A minibinder against L-threonylcarbamoyladenylate synthase

The starting design is a helical protein of 64 residues that rests mainly its first and third helices on L-threonylcarbamoyladenylate synthase from a Gemmatimonadota bacterium. All structures here are predicted, and every binding outcome is computed from them rather than measured.

Target sequence: MRMFDARKILAAEFPLSEVIEYIQGGGVIIHPTETVYGLGGVPERHVIDRIVSLKKRTSSKPMLLLIPDRNSAEGLHWTQEASALADAFWPGPLTIVLADIRSHYCSTVRNSKGGVAVRVSPHPLVEILVRELGHPIVSTSANVSGDCPPLEIDKSEGENKSFLEEDIWALDFGRLPYSLPSTVIDCSQGIPKIIREGAIPLSEIARLIPKSMKIHG

Starting binder: MFSIYYLIAQEFVEYMEEENPKLYKEFEKANKEQSKKAKKKKGLTKRKQKYLITLEAFYDILRR

In silico complex, binder last:
Amino acid sequence: MRMFDARKILAAEFPLSEVIEYIQGGGVIIHPTETVYGLGGVPERHVIDRIVSLKKRTSSKPMLLLIPDRNSAEGLHWTQEASALADAFWPGPLTIVLADIRSHYCSTVRNSKGGVAVRVSPHPLVEILVRELGHPIVSTSANVSGDCPPLEIDKSEGENKSFLEEDIWALDFGRLPYSLPSTVIDCSQGIPKIIREGAIPLSEIARLIPKSMKIHG
Amino acid sequence: MFSIYYLIAQEFVEYMEEENPKLYKEFEKANKEQSKKAKKKKGLTKRKQKYLITLEAFYDILRR
């Protein structure tokens, strides 16, 4: 694992263009988010397959797309409700599920109903990274499957203990502050449905989309 | 909600100030310029607006 001090990302001596080229070339990267460290890369099958292998995933749960802005969600179907939510809360801890009706993304990114989860992350490093890339990255929690989501990069030595022995790059931002997970709203199936209440309370969502709110616990 | 993300951004600025004072001066200049260009938009809290100004100043630094 090649580690970078990501707190220095704005400094002239930080190799930002090398990091961008690495990701665009199909590299897998550990990166901070507003909640946990993520394991991510370009949303292409060979990169996604490597991420799944690294995590030793036992389920086909879809990954999150981190996007620089809503216009970078190529191929996804925007509804009026989804646009209003993005206007109000992005960048912010809101995840919106949008329909991928033309199958633009890999099946491992889509959920069983054809939806893709997207977010414009409010974390400053994620904002810088995806904006400099100019395209989405796919991301999932940076832990081996079954472990707790990481608030810091695990440097445990030994096979299958951490990603330390892996040929991947990492943006180290130290220990992340604890925060609630993102609120998740499914806008892929017509009427918006709340999948998870998180950092954005349901009362704030209801001011924008009062008509057909459902909680799926 | 945005208060925690603004605090995260300010920790990043404080790290810059401590470790790279020249870069911090460039950030402060960019931040002032972005503050003057920013127009208050409907629906934005004061905290969200300050956070977005900070991000734009970061991008100004990166374009240099």

On binder helix 1, Tyr5 and Ile8 lie along the target's Pro122 to Pro124 stretch, while Phe12 and Tyr15 meet its N-terminal loop. Helix 3 runs from target Ala88 and Pro91 across to the target helix bearing Ile128 and Arg131. Each mutant is built on, and compared with, the best design so far, called the template.

Phe12Leu replaces a helix 1 ring that lies against target Arg7, Ile9, Leu10 and Phe173. Set against the template, the mutant has far superior predicted binding. Leucine keeps these partners except Leu10, and binder Ile4, Ile8 and Ala9 gain contacts, although Tyr15 and Lys48 lose hydrogen bonding to target Asp5 and Trp90. The smaller side chain may let helix 1 settle more closely. This mutant becomes the template.

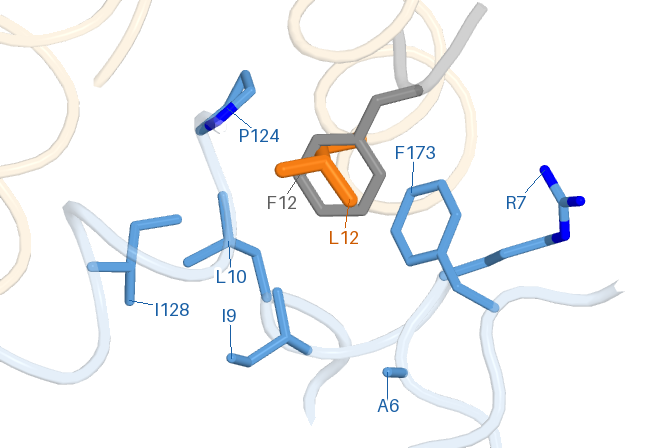
Phe12Leu, with the old side chain gray, the new one orange, and target residues including Arg7, Ile9 and Phe173 blue. Each close-up shows one of several predicted models, with close polar atoms joined by dashes; a bond that most other predictions lack is treated as absent in the text.

Phe2Glu+Ala9Lys+Glu19Asp alters helix 1, where Phe2 touches target Gly92, Ala9 touches target Pro124, and Glu19 forms a salt bridge with target Lys8. The modelled association seems to deteriorate. Glu2 and Lys9 find no lasting partner, and Asp19 only grazes the lysine. Both the shortened acid and the new charges could contribute.

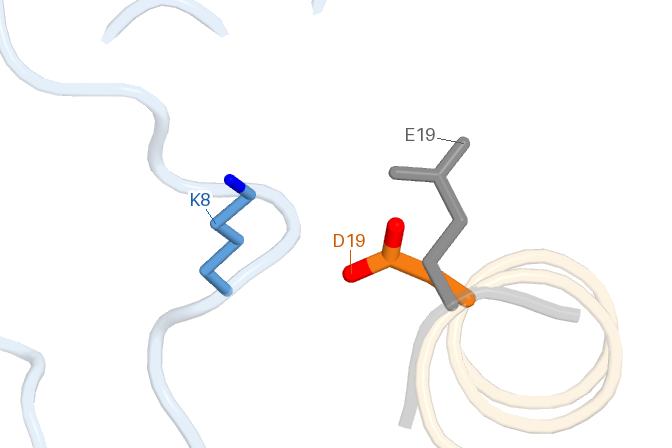
Glu19Asp beside target Lys8, with the old binder laid onto the new pose.

Tyr5Val+Met16Trp+Lys48Glu changes residues that contact, respectively, target Glu34 and Pro122, target Leu10, and the backbone of target Ala88. Much weaker binding is computed. The binder cannot be placed reliably, so lost ring packing, added bulk and reversed charge all remain possible causes.

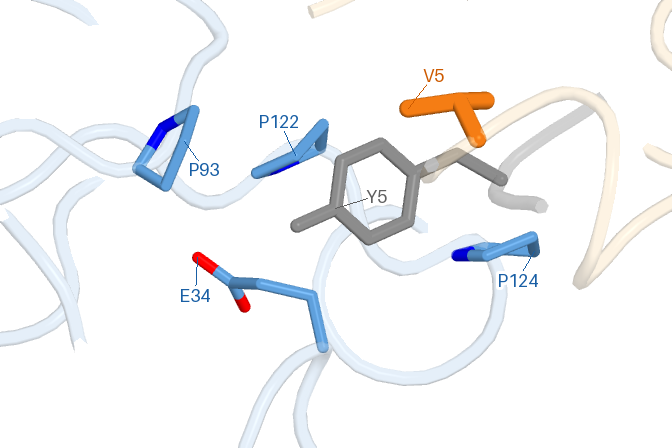
Tyr5Val near target Glu34, Pro93 and Pro122.

Leu52Asp puts an acid on helix 3 where leucine rests on target Pro91. This binder is predicted to grip the target worse. Asp52 makes no stable contact, and binder positions 58, 59 and 62 also lose interactions. A short, charged side chain is probably a poor cover for the nonpolar proline ring.

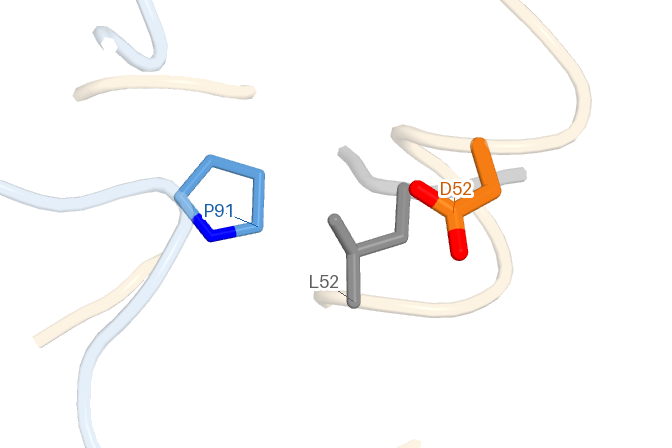
Leu52Asp beside target Pro91.

Tyr59Phe removes a hydroxyl from a helix 3 residue that hydrogen bonds to target Glu127 and leans on Arg131. The mutant is likely to bind about as well as the template, and is not adopted. Phe59 lies against target Ile128 and Arg131, suggesting that the hydrogen bond is dispensable while a ring remains.

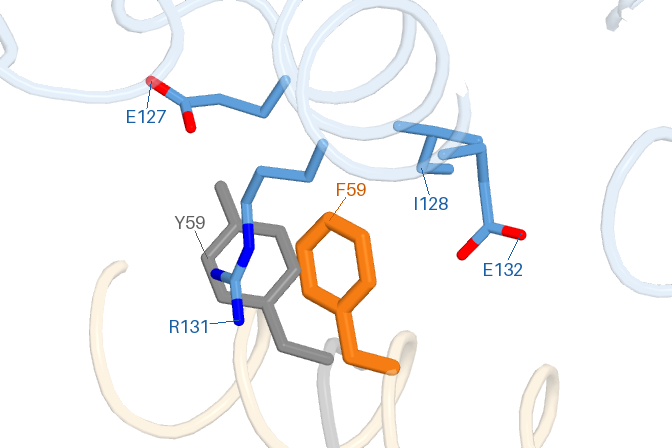
Tyr59Phe among target Glu127, Ile128, Arg131 and Glu132.

Glu11Gln+Ile53Ala+Tyr59Phe repeats that mutation, neutralizes the helix 1 partner of target Arg7, and trims Ile53, which has no regular target contact. Compared with the template, predicted binding is far inferior, and no dependable pose emerges. Since Tyr59Phe alone is tolerated, suspicion falls on losing the salt bridge to Arg7, or on a structural role for Ile53 within the binder.

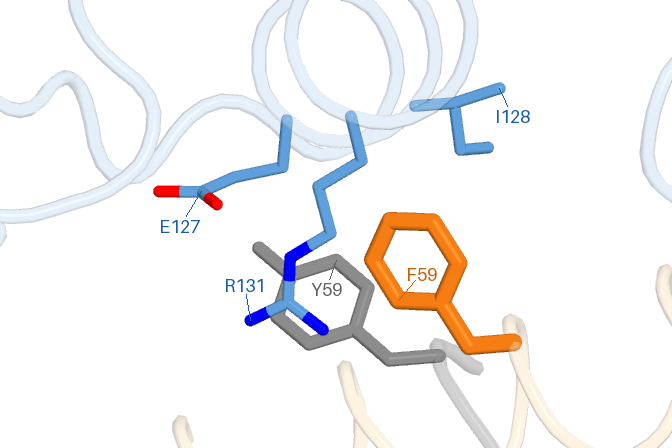
Tyr59Phe with target Glu127, Ile128 and Arg131.

Tyr15Val shrinks a helix 1 residue lying on target Arg7 and Lys8. In the model, association seems to improve. Val15 keeps target Lys8 and exchanges Arg7 for Ala11, so a compact side chain may fit this loop more comfortably. The mutation joins Phe12Leu in the template.

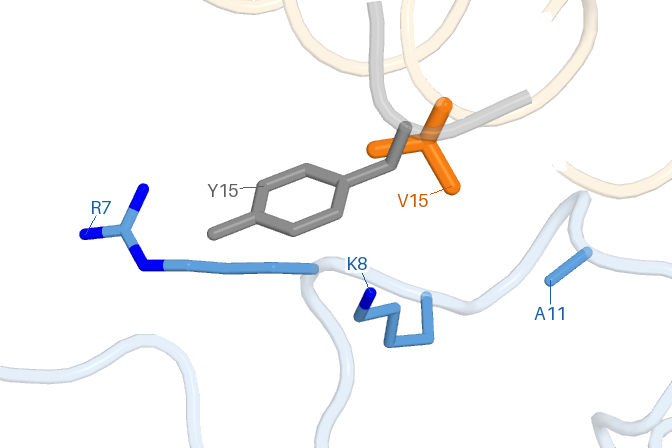
Tyr15Val beside target Arg7, Lys8 and Ala11.

Met16Ser alters the next residue of helix 1, which touches target Leu10. The computed result is far weaker binding, with no well-defined placement of the binder. Serine is presumably too short and polar to shield the leucine as methionine does.

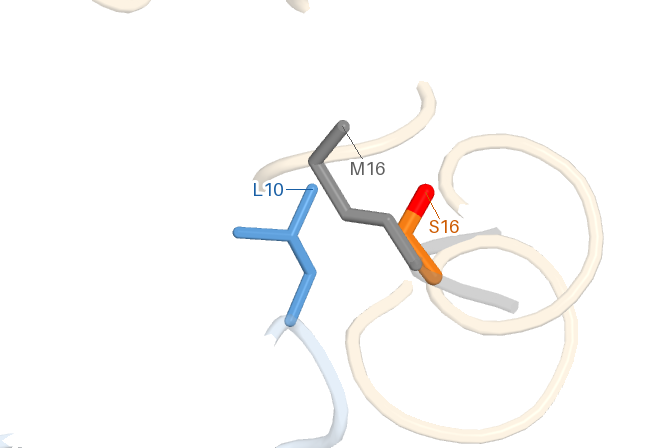
Met16Ser beside target Leu10.

Ile8Val+Phe58Tyr+Leu62Phe involves both binding helices. Ile8 meets target His123, Pro124 and Phe173, while Phe58 and Leu62 together cover target Leu10, Ile128 and Glu132. The predicted grip is much worse. Val8 loses target His123, Tyr58 keeps its partners, and Phe62 trades target Ile128 for Leu10 and Leu16. These modest shifts do not explain so large a loss, though a buried hydroxyl or crowding might.

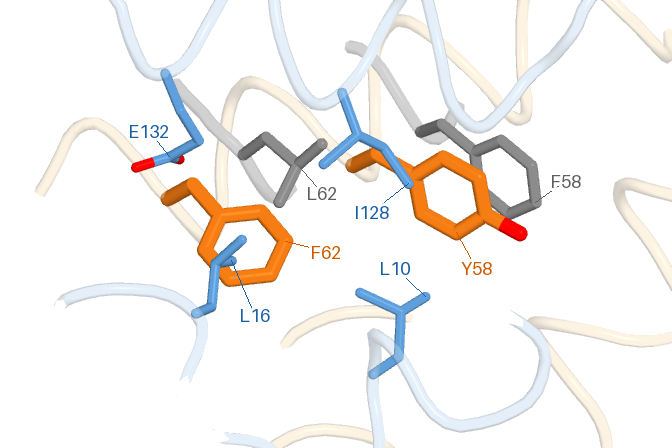
Leu62Phe and Phe58Tyr with target Leu10, Leu16, Ile128 and Glu132.

Ile8Ser+Leu12Tyr+Leu52Asp adds polar groups at positions facing, respectively, the target's Pro124 patch, its Arg7, Ile9 and Leu125, and its Pro91. The mutant is expected to bind far less avidly than the template, and its pose is uncertain. Leu52Asp is already unfavorable alone; restoring a ring at position 12 and stripping nonpolar surface from position 8 may add to the cost.

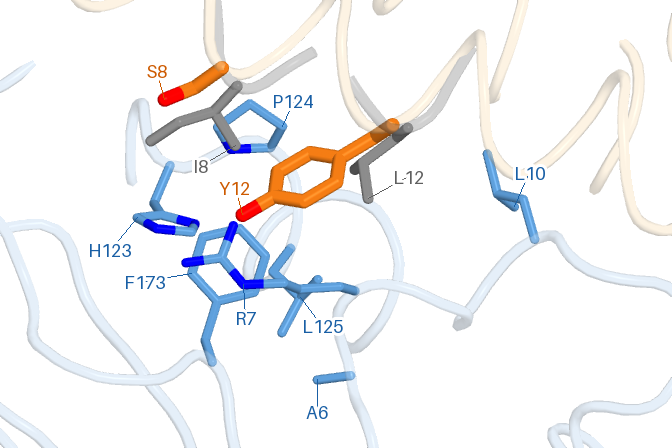
Leu12Tyr and Ile8Ser, laid onto the earlier pose, near target Arg7, Pro124 and Phe173.

Glu19Met removes the charge from a residue that pairs with target Lys8, touches Ala11 and shares a backbone hydrogen bond with Ala12. Against the template, computed binding proves far inferior. No reliable pose remains. Methionine offers length but cannot form the salt bridge, which probably helps secure this end of helix 1.

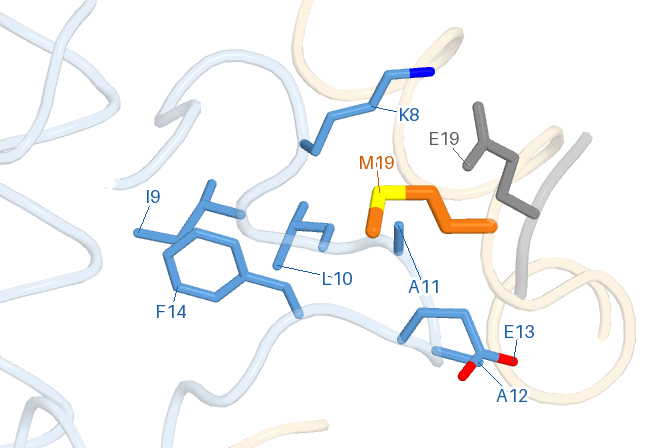
Glu19Met, laid onto the earlier pose, near target Lys8, Ala11 and Ala12.

Leu23Trp enlarges a helix 2 residue that just brushes target Leu10. Predicted association seems to deteriorate sharply. Trp23 does settle on that leucine, but binder Leu12, Leu55 and Leu62 lose target Ile9, Pro124 and Glu132, respectively. The bulky indole may win its local contact by disturbing both main helices.

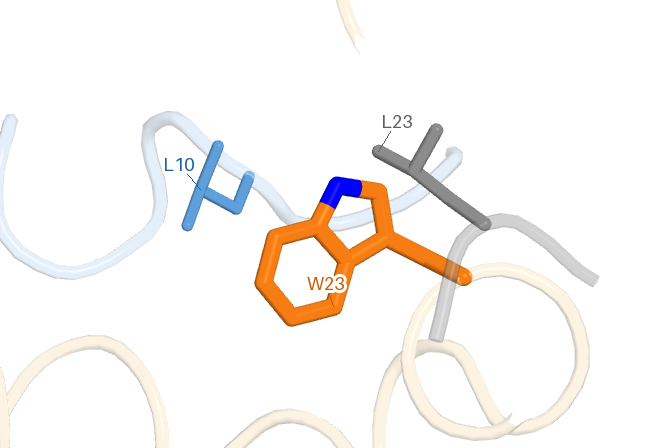
Leu23Trp beside target Leu10.

Asn20Phe changes the loop after helix 1, where asparagine hydrogen bonds to the backbone of target Leu10 and touches Ala11 and Ala12. The calculation gives much weaker binding and leaves the pose unresolved. A phenyl ring cannot replace the amide's hydrogen bonding and may be too large so near the target backbone.

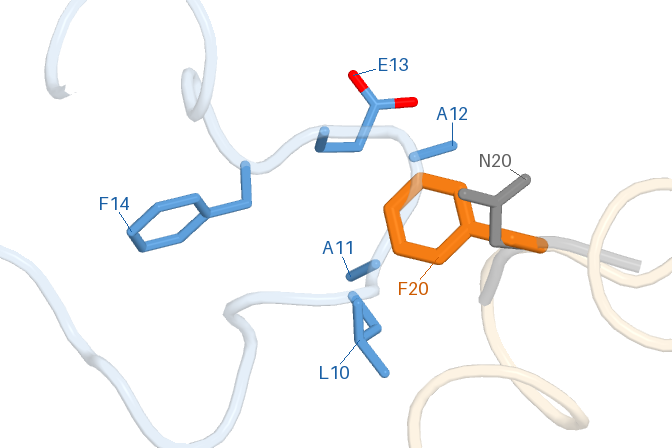
Asn20Phe, laid onto the earlier pose, near target Leu10, Ala11 and Ala12.

Arg64Lys alters the binder's C-terminal residue, which has no persistent partner on the target. The modelled grip is about the same, and the template stays. Lys64 is equally unengaged, as suits a conservative exchange outside the interface.

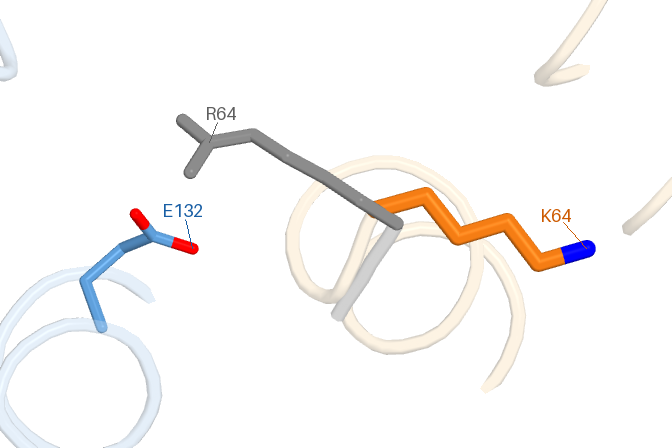
Arg64Lys with target Glu132.

Phe58Val takes away the helix 3 ring that spans target Leu10 and Ile128. The mutant is predicted to bind less avidly than the template. Val58 holds neither partner and the binder shifts, with Leu12 moving from target Arg7 and Ile9 to Leu10. Valine appears too short to bridge this hydrophobic patch.

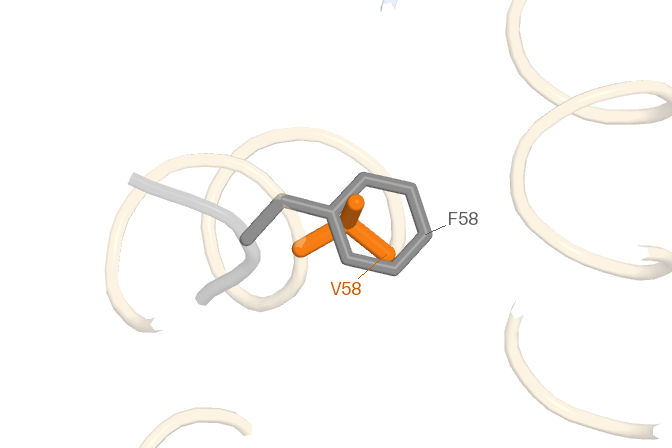
Phe58Val, with the old binder laid onto the new pose and no target residue near enough to draw.

Ile8Phe places a ring where isoleucine meets target His123, Pro124 and Phe173. Beside the template, its predicted binding is indistinguishable, and it is not kept. Phe8 retains those partners and reaches target Pro177. The site evidently has room, but extra contact alone brings no clear benefit.

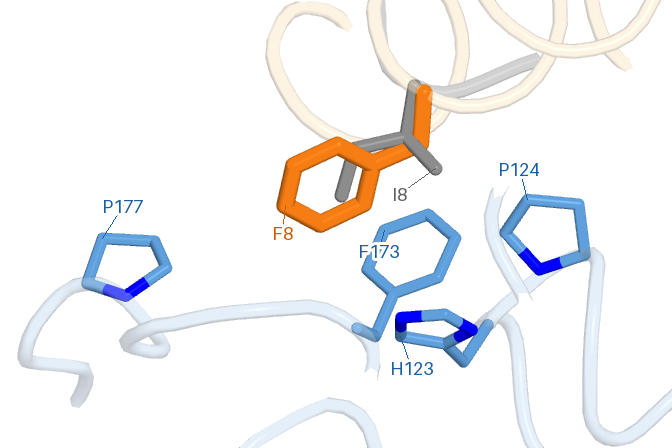
Ile8Phe among target His123, Pro124, Phe173 and Pro177.

Phe2Tyr+Ile8Met+Tyr59His changes the same residue along with Phe2, which skims the target's Pro91 loop, and Tyr59, which rests on target Arg131. Computed association seems to improve. Tyr2 hydrogen bonds to the backbone of target Phe89 and Pro91, Met8 extends to target Pro177, and His59 hydrogen bonds to the arginine. The new polar contacts plausibly help, although no mutation is tested alone. All three enter the template.

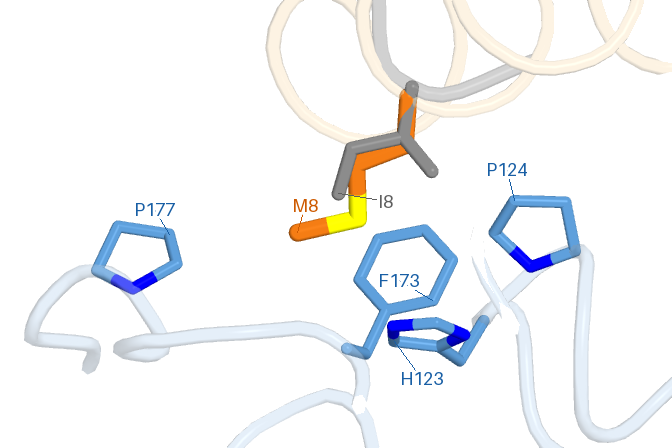
Ile8Met among target His123, Pro124, Phe173 and Pro177.

Gln10Met+Glu17Lys+His59Phe alters two helix 1 residues without lasting target contacts, plus the histidine bonded to target Arg131. Binding is computed to be essentially unaltered, and the template stands. Met10 and Lys17 stay unengaged, while Phe59 lies on target Glu127 and Arg131. Again, a hydrogen bond from position 59 appears optional.

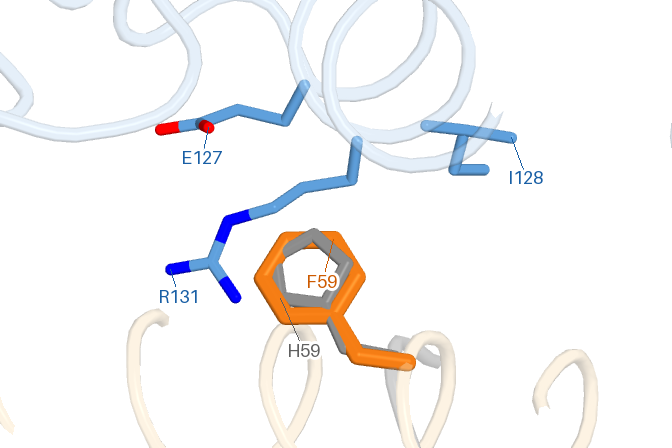
His59Phe with target Glu127, Ile128 and Arg131.

The best design overall carries Phe2Tyr+Ile8Met+Phe12Leu+Tyr15Val+Tyr59His. Its interface is modelled with confidence, and its predicted binding is far better than that of the starting design.

Final binder: MYSIYYLMAQELVEVMEEENPKLYKEFEKANKEQSKKAKKKKGLTKRKQKYLITLEAFHDILRR

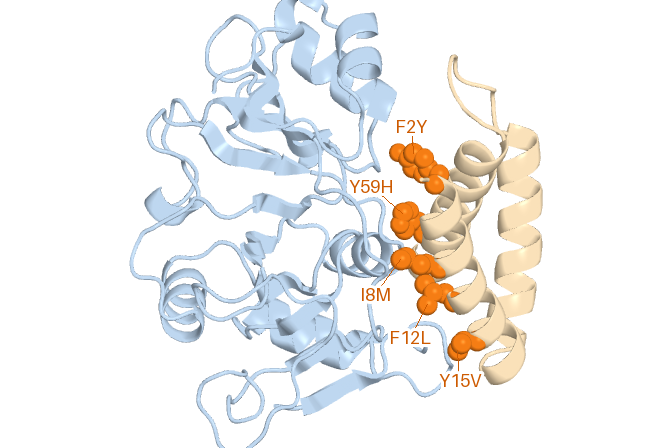
The final complex, with the target pale blue, the binder pale orange, and side chains that differ from the start as orange spheres.

The predictions favor a binder that fits closely around the target's N-terminal loop. That means aliphatic Leu12 and Val15 in place of aromatic rings, Met16 over target Leu10, Glu19 paired with target Lys8, and Asn20 bonded to the loop's backbone. On helix 3, they favor nonpolar Leu52 against target Pro91 and the full ring of Phe58 across target Leu10 and Ile128. Binder Tyr2, Tyr5, Glu11, Lys48 and Leu62 look worth keeping, though the evidence comes only from combined mutations.

There is more freedom at binder position 8, which accepts isoleucine, phenylalanine or methionine, at position 59, which accepts several rings, and at the noncontacting positions 10, 17 and 64. The predictions argue against short polar side chains on the hydrophobic patches, nonpolar replacements for Glu19 or Asn20, and a residue as bulky as tryptophan at position 23.